Designing a small helical binder against an orphan protein from Pseudoalteromonas

The most distinctive feature of this binding site is a phenylalanine that sits in a loop of the target rather than in one of its helices. Around it lie the rest of that loop, a helical stretch rich in hydrophobic and aromatic side chains with a few acidic ones among them, and the phenylalanine that ends the chain. The target is an orphan protein from Pseudoalteromonas, and the sequence shown may be only one domain of it. The binder is a minibinder of 76 residues. All structures and outcomes here were computed from models of the interface; none was measured in an experiment.

Target sequence: MNQAVLFNDDVSFDAQLQQLTFSAMANGQLIQCVIELTNFKLANKNEALVYFQLYKFDYEELAEQLIEDEEYDDNGLIVITQEF

Starting design: SPEEIIEKILELFRKAFEEVGKEDADLDEVEALIQEIMNLLAELLEAGEMDEEVDELFRMLKELIKQYREKKAEQQ

The loop phenylalanine is the target's Phe40. In the starting model, the binder met the site with helices 2 and 3. On helix 2, Ile34 and Met38 lay against Phe40, Gln35 hydrogen-bonded to the backbone of Lys41, Asn39 hydrogen-bonded to Asn44 and Glu47, and Leu41 touched Val50. On helix 3, Phe58 and Leu61 met Leu54, Lys62 met Tyr55, Tyr68 met Phe40, and Arg69 reached Phe84. Each step below tried one or two substitutions on the running best.

The first step put tyrosine in place of Leu45, on helix 2 of the binder. The predicted effect was neutral, and the starting design remained the running best. Leu45 had made only marginal contact with the target's Val50; the tyrosine instead touched and hydrogen-bonded to Gln53. Elsewhere, the binder's Met38 lost its contact with Tyr51, which may have offset the gain.

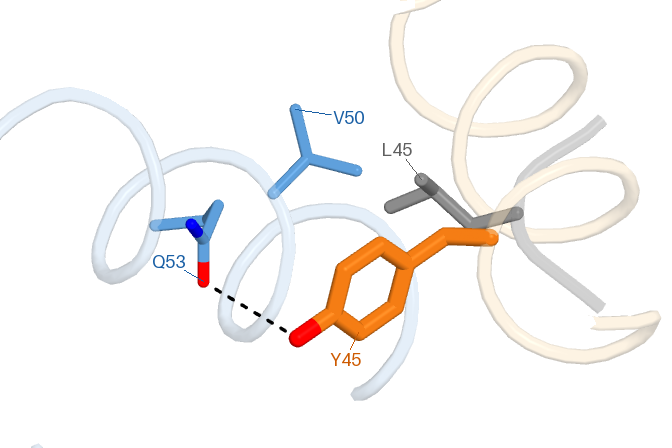
Tyrosine in place of Leu45, with the old side chain in gray, the new one in orange and the target's Val50 and Gln53 in blue. These views use one predicted model apiece and draw its polar contacts as dashes; the text goes by what most predictions agree on, which may be fewer bonds.

The next step paired histidine in place of Gln35, on helix 2, with leucine in place of Phe58, on helix 3. The predicted effect was strongly positive, and both substitutions were carried forward. Gln35 had bonded to the backbone of Lys41 and touched Glu47; His35 gave up the first, hydrogen-bonded to Glu47 and added contact with Phe40. An aromatic yet polar ring plausibly suits that pair of neighbors. Phe58 had touched Val50, Gln53 and Leu54, whereas Leu58 kept only Leu54. The two changes were not tested apart, so neither can claim the result.

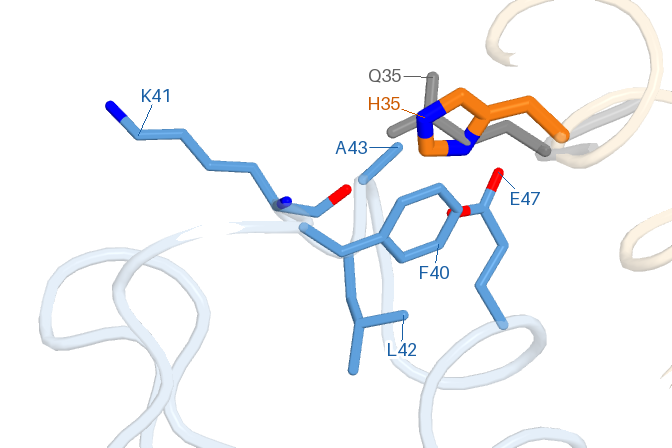
Histidine in place of Gln35, near the target's Phe40, Lys41, Leu42, Ala43 and Glu47.

Then came arginine in place of Leu41, on helix 2, together with alanine in place of Leu58, on helix 3. The predicted effect was strongly negative, and the running best stood. Leu41 had rested on Val50 and Leu58 on Leu54. With both replaced, the model no longer settled on a trustworthy placement of the binder, so there are no new contacts to interpret. A likely reason is that two hydrophobic contacts were weakened at once, one by a charge and the other by a much smaller side chain.

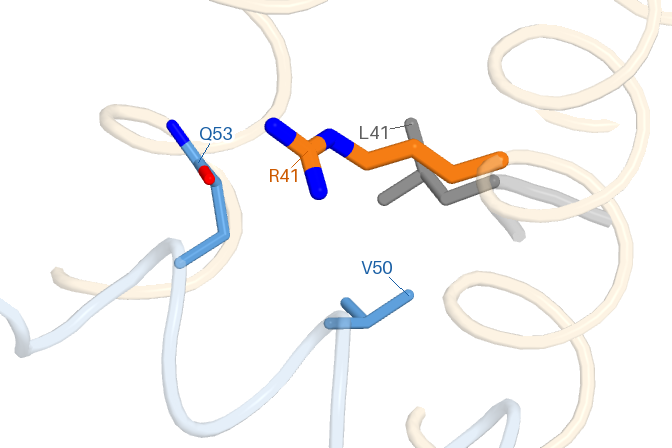
Arginine in place of Leu41, with the variant laid onto the earlier design's pose, near the target's Val50 and Gln53.

The following step was methionine in place of Ile65, on helix 3. The predicted effect was positive, and the methionine joined the running best. Ile65 had only grazed Leu54, Tyr55 and Phe84, while Met65 made firm contact with Phe40 and Tyr51. Its longer, flexible side chain probably suits these aromatic neighbors better. The gain came even though the binder's Arg69 lost its hydrogen bond to the backbone of Phe84.

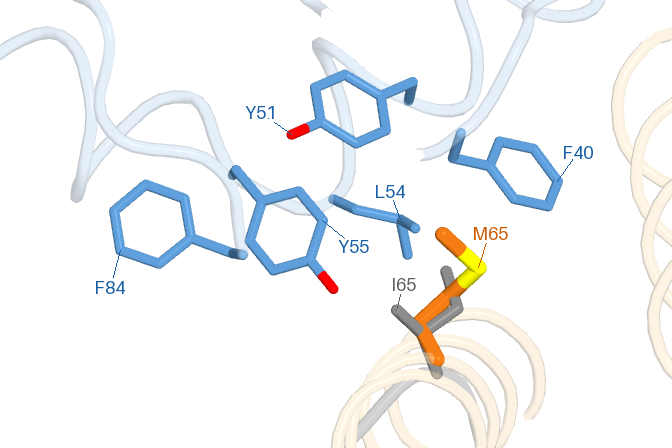
Methionine in place of Ile65, near the target's Phe40, Tyr51, Leu54, Tyr55 and Phe84.

Phenylalanine in place of Leu61, also on helix 3, was tried next. The predicted effect was strongly negative, so Leu61 stayed. Both side chains touched Leu54, so the direct contact does not explain the drop. Around it, however, Lys62 lost its salt bridge with the target's Asp58, and Met65 lost Tyr51. The rigid, bulkier ring may have disturbed its neighbors.

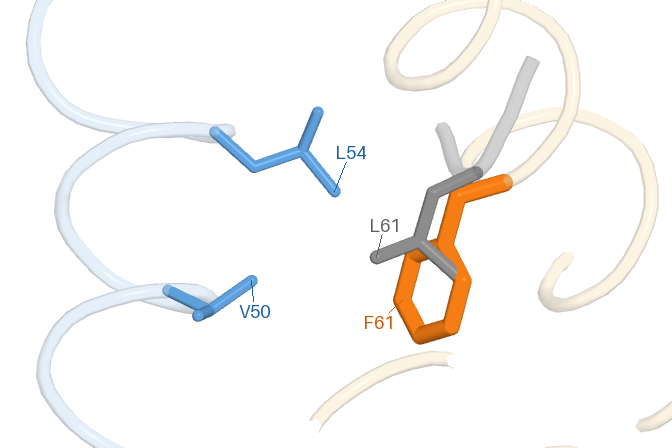
Phenylalanine in place of Leu61, near the target's Val50 and Leu54.

Valine in place of Ile9, on helix 1, followed. The predicted effect was neutral, and the running best did not change. Neither side chain made any lasting contact with the target, and the two are similar in size and character, which fits the result.

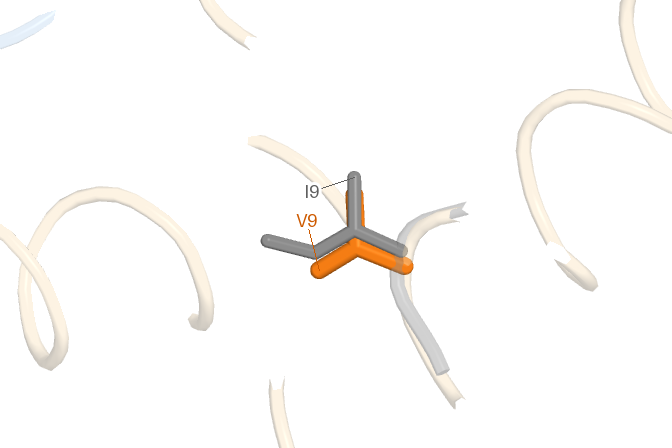
Valine in place of Ile9, with no target residue close enough to be drawn.

Leucine in place of Met38, on helix 2, came next. The predicted effect was neutral, and methionine was kept. Met38 had touched Phe40, Leu42, Glu47 and Tyr51; Leu38 held on to Phe40 and Glu47 and exchanged the other two for Val50. Met65 lost Tyr51, but Arg69 regained its hydrogen bond to the backbone of Phe84. Leucine is also hydrophobic and of similar bulk, which may be why the site accepted it.

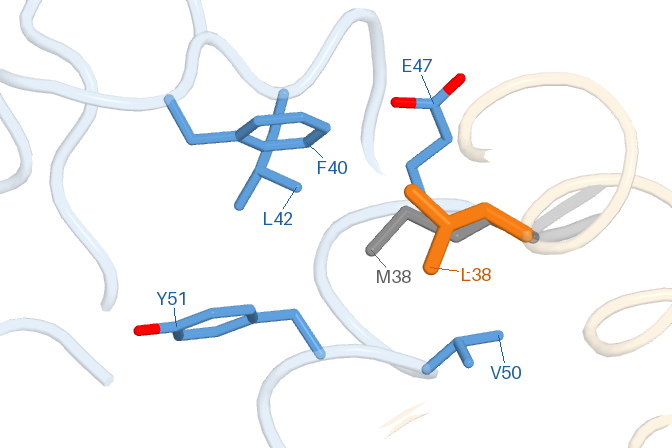
Leucine in place of Met38, near the target's Phe40, Leu42, Glu47, Val50 and Tyr51.

Another step combined phenylalanine in place of Leu61 with leucine in place of Arg69, both on helix 3. The predicted effect was negative, and neither was kept. Phe61 again touched Leu54, and again the salt bridge from Lys62 to Asp58 was gone, though Lys62 now hydrogen-bonded to the backbone of Leu54. Leu69 lost Phe84 and did little more than graze Asn39. Since phenylalanine at 61 had already done badly alone, it probably contributed here; the share of Leu69 is unclear.

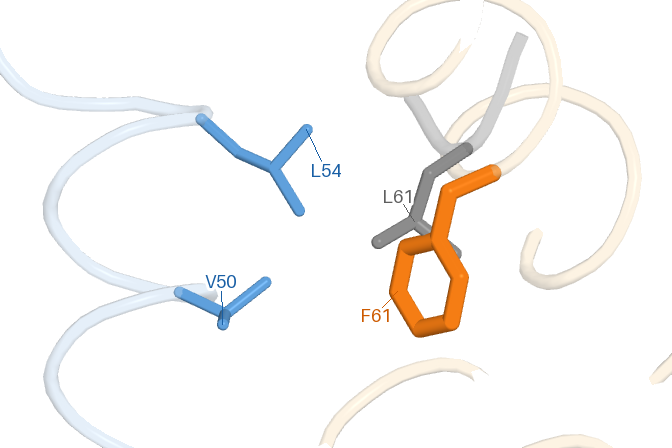
Phenylalanine in place of Leu61, near the target's Val50 and Leu54, in the variant that also changed Arg69.

Valine in place of Ile6, on helix 1, was then paired with glutamine in place of Asn39, on helix 2. The predicted effect was neutral, leaving the running best as it was. Position 6 had no steady contact with the target before or after. Asn39 had hydrogen-bonded to Glu47, and Gln39 did the same while also resting against it. The two side chains carry the same amide group, so the exchange was a mild one.

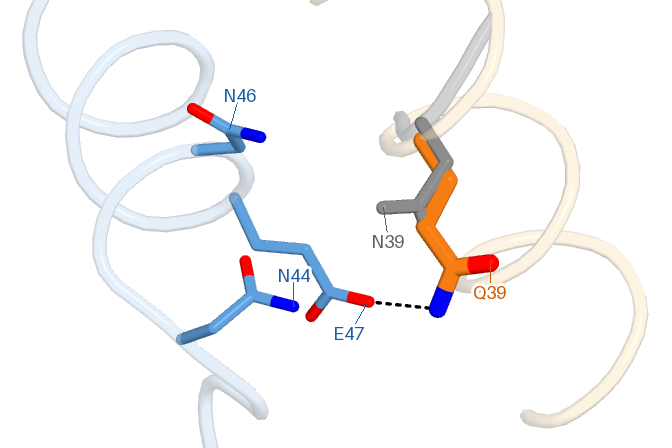
Glutamine in place of Asn39, near the target's Asn44, Asn46 and Glu47.

Two tryptophans came next, one in place of His35 on helix 2 and one in place of Leu61 on helix 3. The predicted effect was strongly negative, and both were dropped. His35 had touched Phe40 and bonded to Glu47; Trp35 met only Ala43. Trp61 exchanged Leu54 for Val50. The whole binder shifted on the target, and both Ile34 and Met38 lost Phe40. Two such bulky side chains probably could not fit in the original arrangement, but the pair does not show which did more harm.

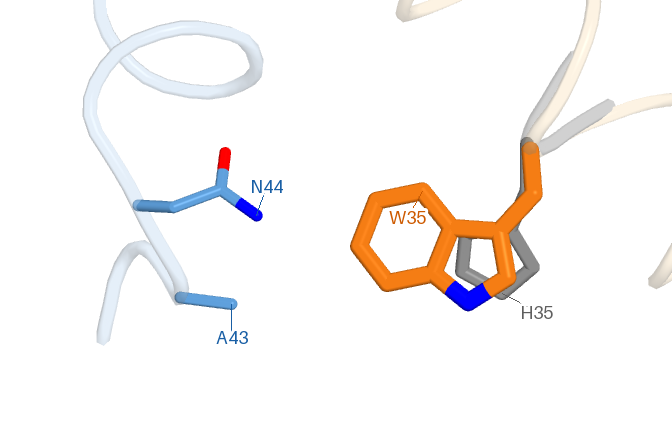
Tryptophan in place of His35, with the old binder laid onto the new pose, near the target's Ala43 and Asn44.

Glutamine in place of Ala42, on helix 2, was tested with arginine in place of Lys62, on helix 3. The predicted effect was neutral, and the running best was retained. Gln42 kept Ala42's contact with Asn46 and added Leu49. Arg62 kept both Tyr55 and the salt bridge with Asp58, and added contact with Leu54 and a hydrogen bond to its backbone. Arginine preserves the positive charge facing Asp58, which probably explains why it was tolerated, yet the extra contacts brought no predicted gain.

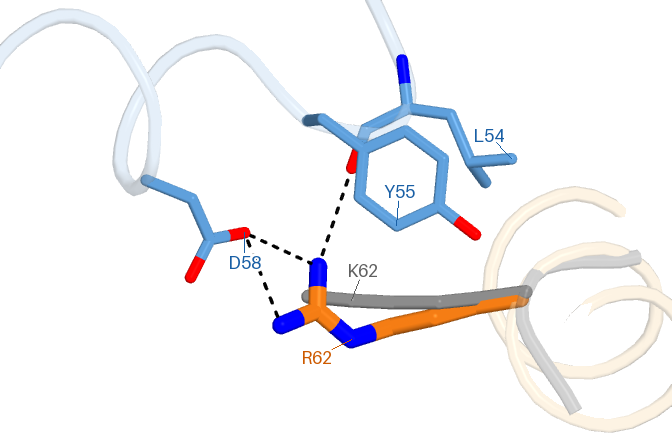
Arginine in place of Lys62, near the target's Leu54, Tyr55 and Asp58.

Isoleucine in place of Met38, on helix 2, was joined by asparagine in place of Tyr68, on helix 3. The predicted effect was strongly negative, and the running best held. Ile38 lost Phe40, Leu42 and Tyr51, touching Asn46, Glu47 and Val50 instead. Tyr68 had rested on Phe40, while Asn68 had no steady contact at all. Ile34 let go of Phe40 as well. Losing so much hydrophobic and aromatic cover over Phe40 is a plausible cause, though the two substitutions cannot be separated.

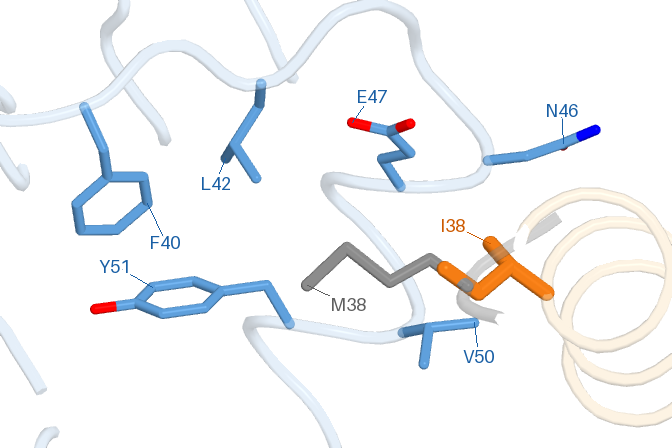
Isoleucine in place of Met38, near the target's Phe40, Leu42, Asn46, Glu47, Val50 and Tyr51.

The next pair was phenylalanine in place of Met38, on helix 2, and leucine in place of Lys62, on helix 3. The predicted effect was negative, and neither was adopted. Phe38 kept Phe40 and Glu47 and gained Val50 and Leu54, but lost Leu42 and Tyr51. Leu62 still touched Tyr55, but with no charge it could not form the salt bridge with Asp58. That loss may have weighed on the result, although the part played by Phe38 remains open.

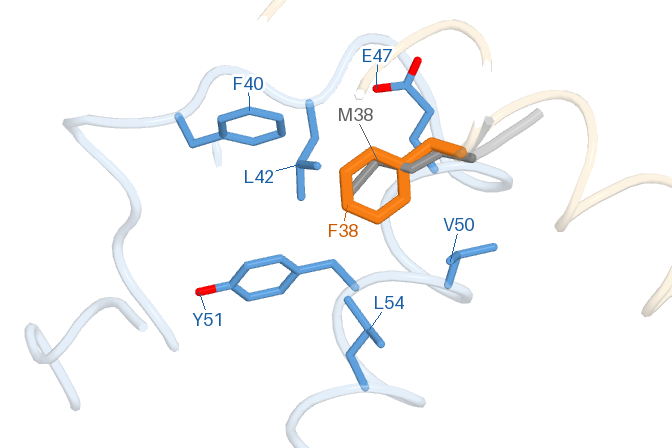
Phenylalanine in place of Met38, near the target's Phe40, Leu42, Glu47, Val50, Tyr51 and Leu54.

Serine in place of Arg69, on helix 3, was tried alone. The predicted effect was neutral, and Arg69 remained. The arginine had rested on Phe84, which the much shorter serine could only graze. This suggests that the contact with Phe84 adds little to the predicted binding.

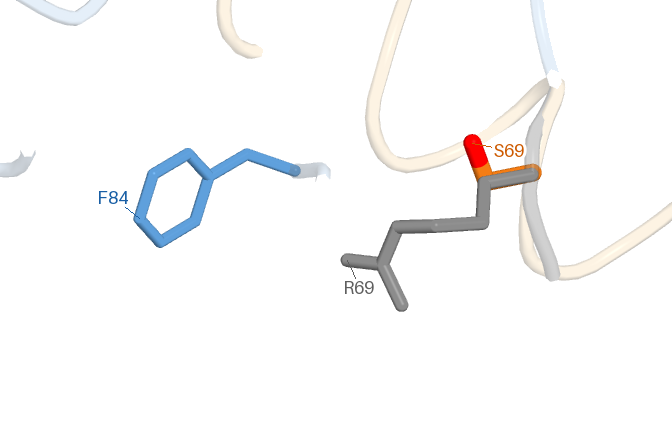
Serine in place of Arg69, near the target's Phe84.

Phenylalanine in place of Ala42, on helix 2, was then combined with tyrosine in place of Leu61, on helix 3. The predicted effect was negative, and the running best was unchanged. Phe42 kept Asn46 and gained Val50; Tyr61 kept Leu54. Despite this, Met38 lost Phe40, Asn39 lost its hydrogen bond to Glu47, and Lys62 lost its salt bridge with Asp58. Added bulk may have displaced these neighbors, but the blame cannot be divided.

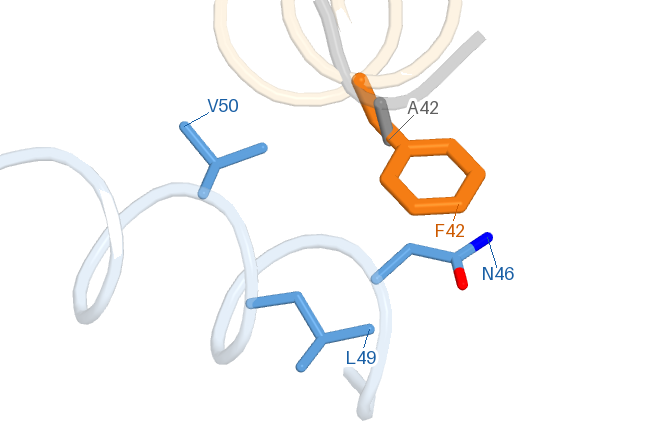
Phenylalanine in place of Ala42, near the target's Asn46, Leu49 and Val50.

Two substitutions on helix 2 followed: valine in place of Ile34 and methionine in place of Leu45. The predicted effect was neutral, and neither was taken up. Val34 still rested on Phe40, as expected from a slightly smaller hydrophobic side chain. Met45 touched Gln53, where Leu45 had only grazed Val50. Met65 lost Tyr51, evidently without much predicted cost.

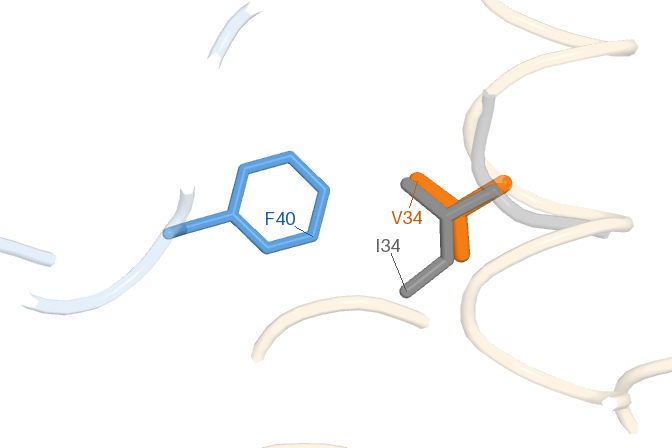
Valine in place of Ile34, near the target's Phe40.

Tryptophan in place of Glu31 was paired with serine in place of Leu41, both on helix 2. The predicted effect was strongly negative, and the running best survived. Trp31 still touched Phe40 and Ser41 still touched Val50, but His35 lost Phe40. Serine, small and polar, is probably a poorer partner for Val50 than leucine; whether the tryptophan also did harm cannot be told.

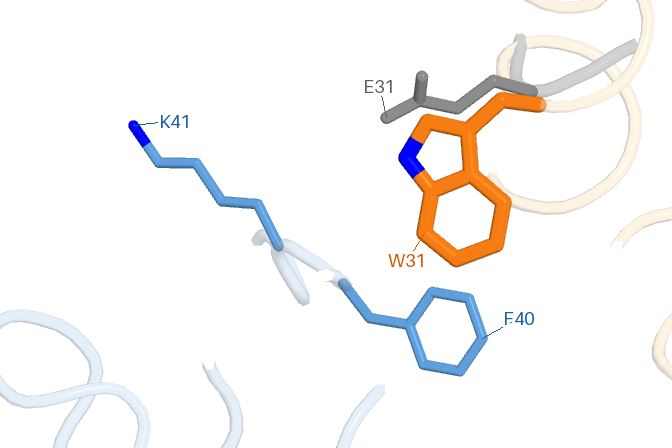
Tryptophan in place of Glu31, near the target's Phe40 and Lys41.

Alanine in place of Arg14, on helix 1, was tested by itself. The predicted effect was neutral, and the arginine stayed. Neither side chain had a steady contact with the target, so little change at the interface would be expected.

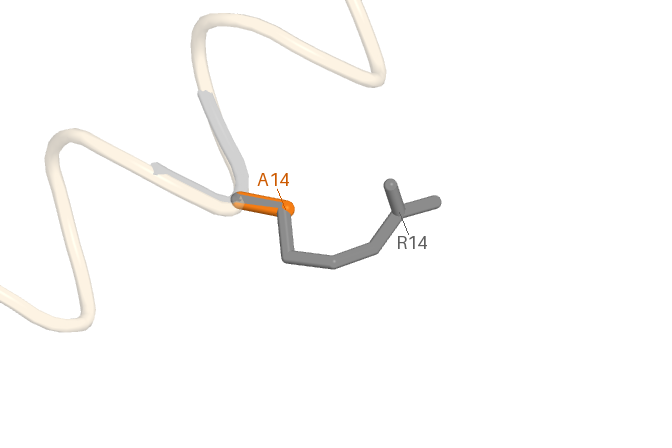
Alanine in place of Arg14, with no target residue close enough to be drawn.

Methionine in place of Leu61, on helix 3, was examined next. The predicted effect was neutral, and leucine was retained. Met61 kept the contact with Leu54, and the salt bridge from Lys62 to Asp58 persisted. Asn39 lost its hydrogen bond to Glu47, while Leu45 gained Val50 and Gln53. Methionine, flexible and without a ring, was probably easier to accommodate here than phenylalanine.

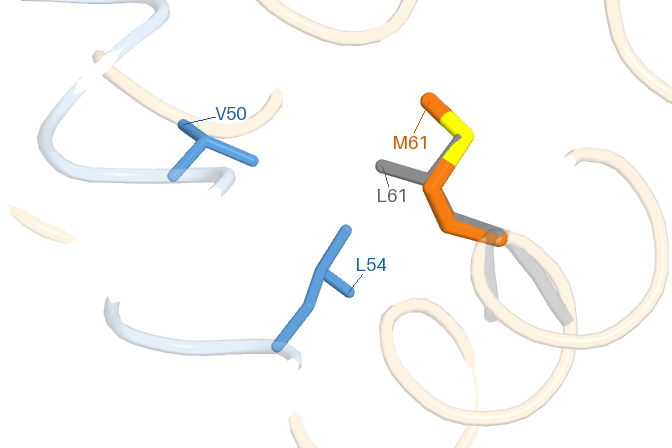
Methionine in place of Leu61, near the target's Val50 and Leu54.

The overall best was therefore the design with His35, Leu58 and Met65, predicted to be far better than the starting one and modelled with a confident interface. In it, Lys72 on helix 3 also hydrogen-bonds to the backbone of the target's Asn39.

Best design: SPEEIIEKILELFRKAFEEVGKEDADLDEVEALIHEIMNLLAELLEAGEMDEEVDELLRMLKELMKQYREKKAEQQ

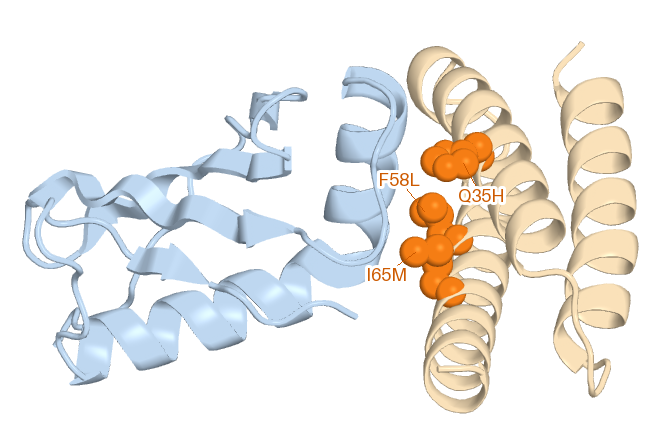
The whole complex, with the target in pale blue, the binder in pale orange and the side chains that differ from the starting design as orange spheres.

What this target wants, as far as the predictions show, is a hydrophobic surface built around Phe40 and extending along Val50, Tyr51 and Leu54, with a few polar contacts at its edges. On helix 2, they favor a flexible hydrophobic residue at position 38, where methionine and leucine did equally well. Isoleucine or valine serves at 34, and leucine is the safest choice at 41, since both variants lacking it fell sharply, though each carried a second change. Histidine at 35 fits between Phe40 and Glu47, but its benefit was never separated from that of Leu58. An amide side chain at 39 can bond to Glu47.

On helix 3, methionine at 65 has the clearest support, because it improved the prediction on its own. Position 61 favors leucine or methionine; phenylalanine failed there alone, and every other variant with an aromatic residue at 61 also did worse. A positive charge at 62 suits Asp58, and lysine and arginine both served. Tyrosine at 68 and leucine at 58 are sensible to keep, though their replacements were tested only in pairs.

The predictions advise against adding bulky aromatic residues simply to gain contact, and against putting charged or small polar side chains opposite Val50. Positions 45 and 69 look more forgiving, as do 6, 9 and 14 on helix 1, which do not steadily touch the target. New contacts alone were a poor guide: several variants gained them without any predicted improvement.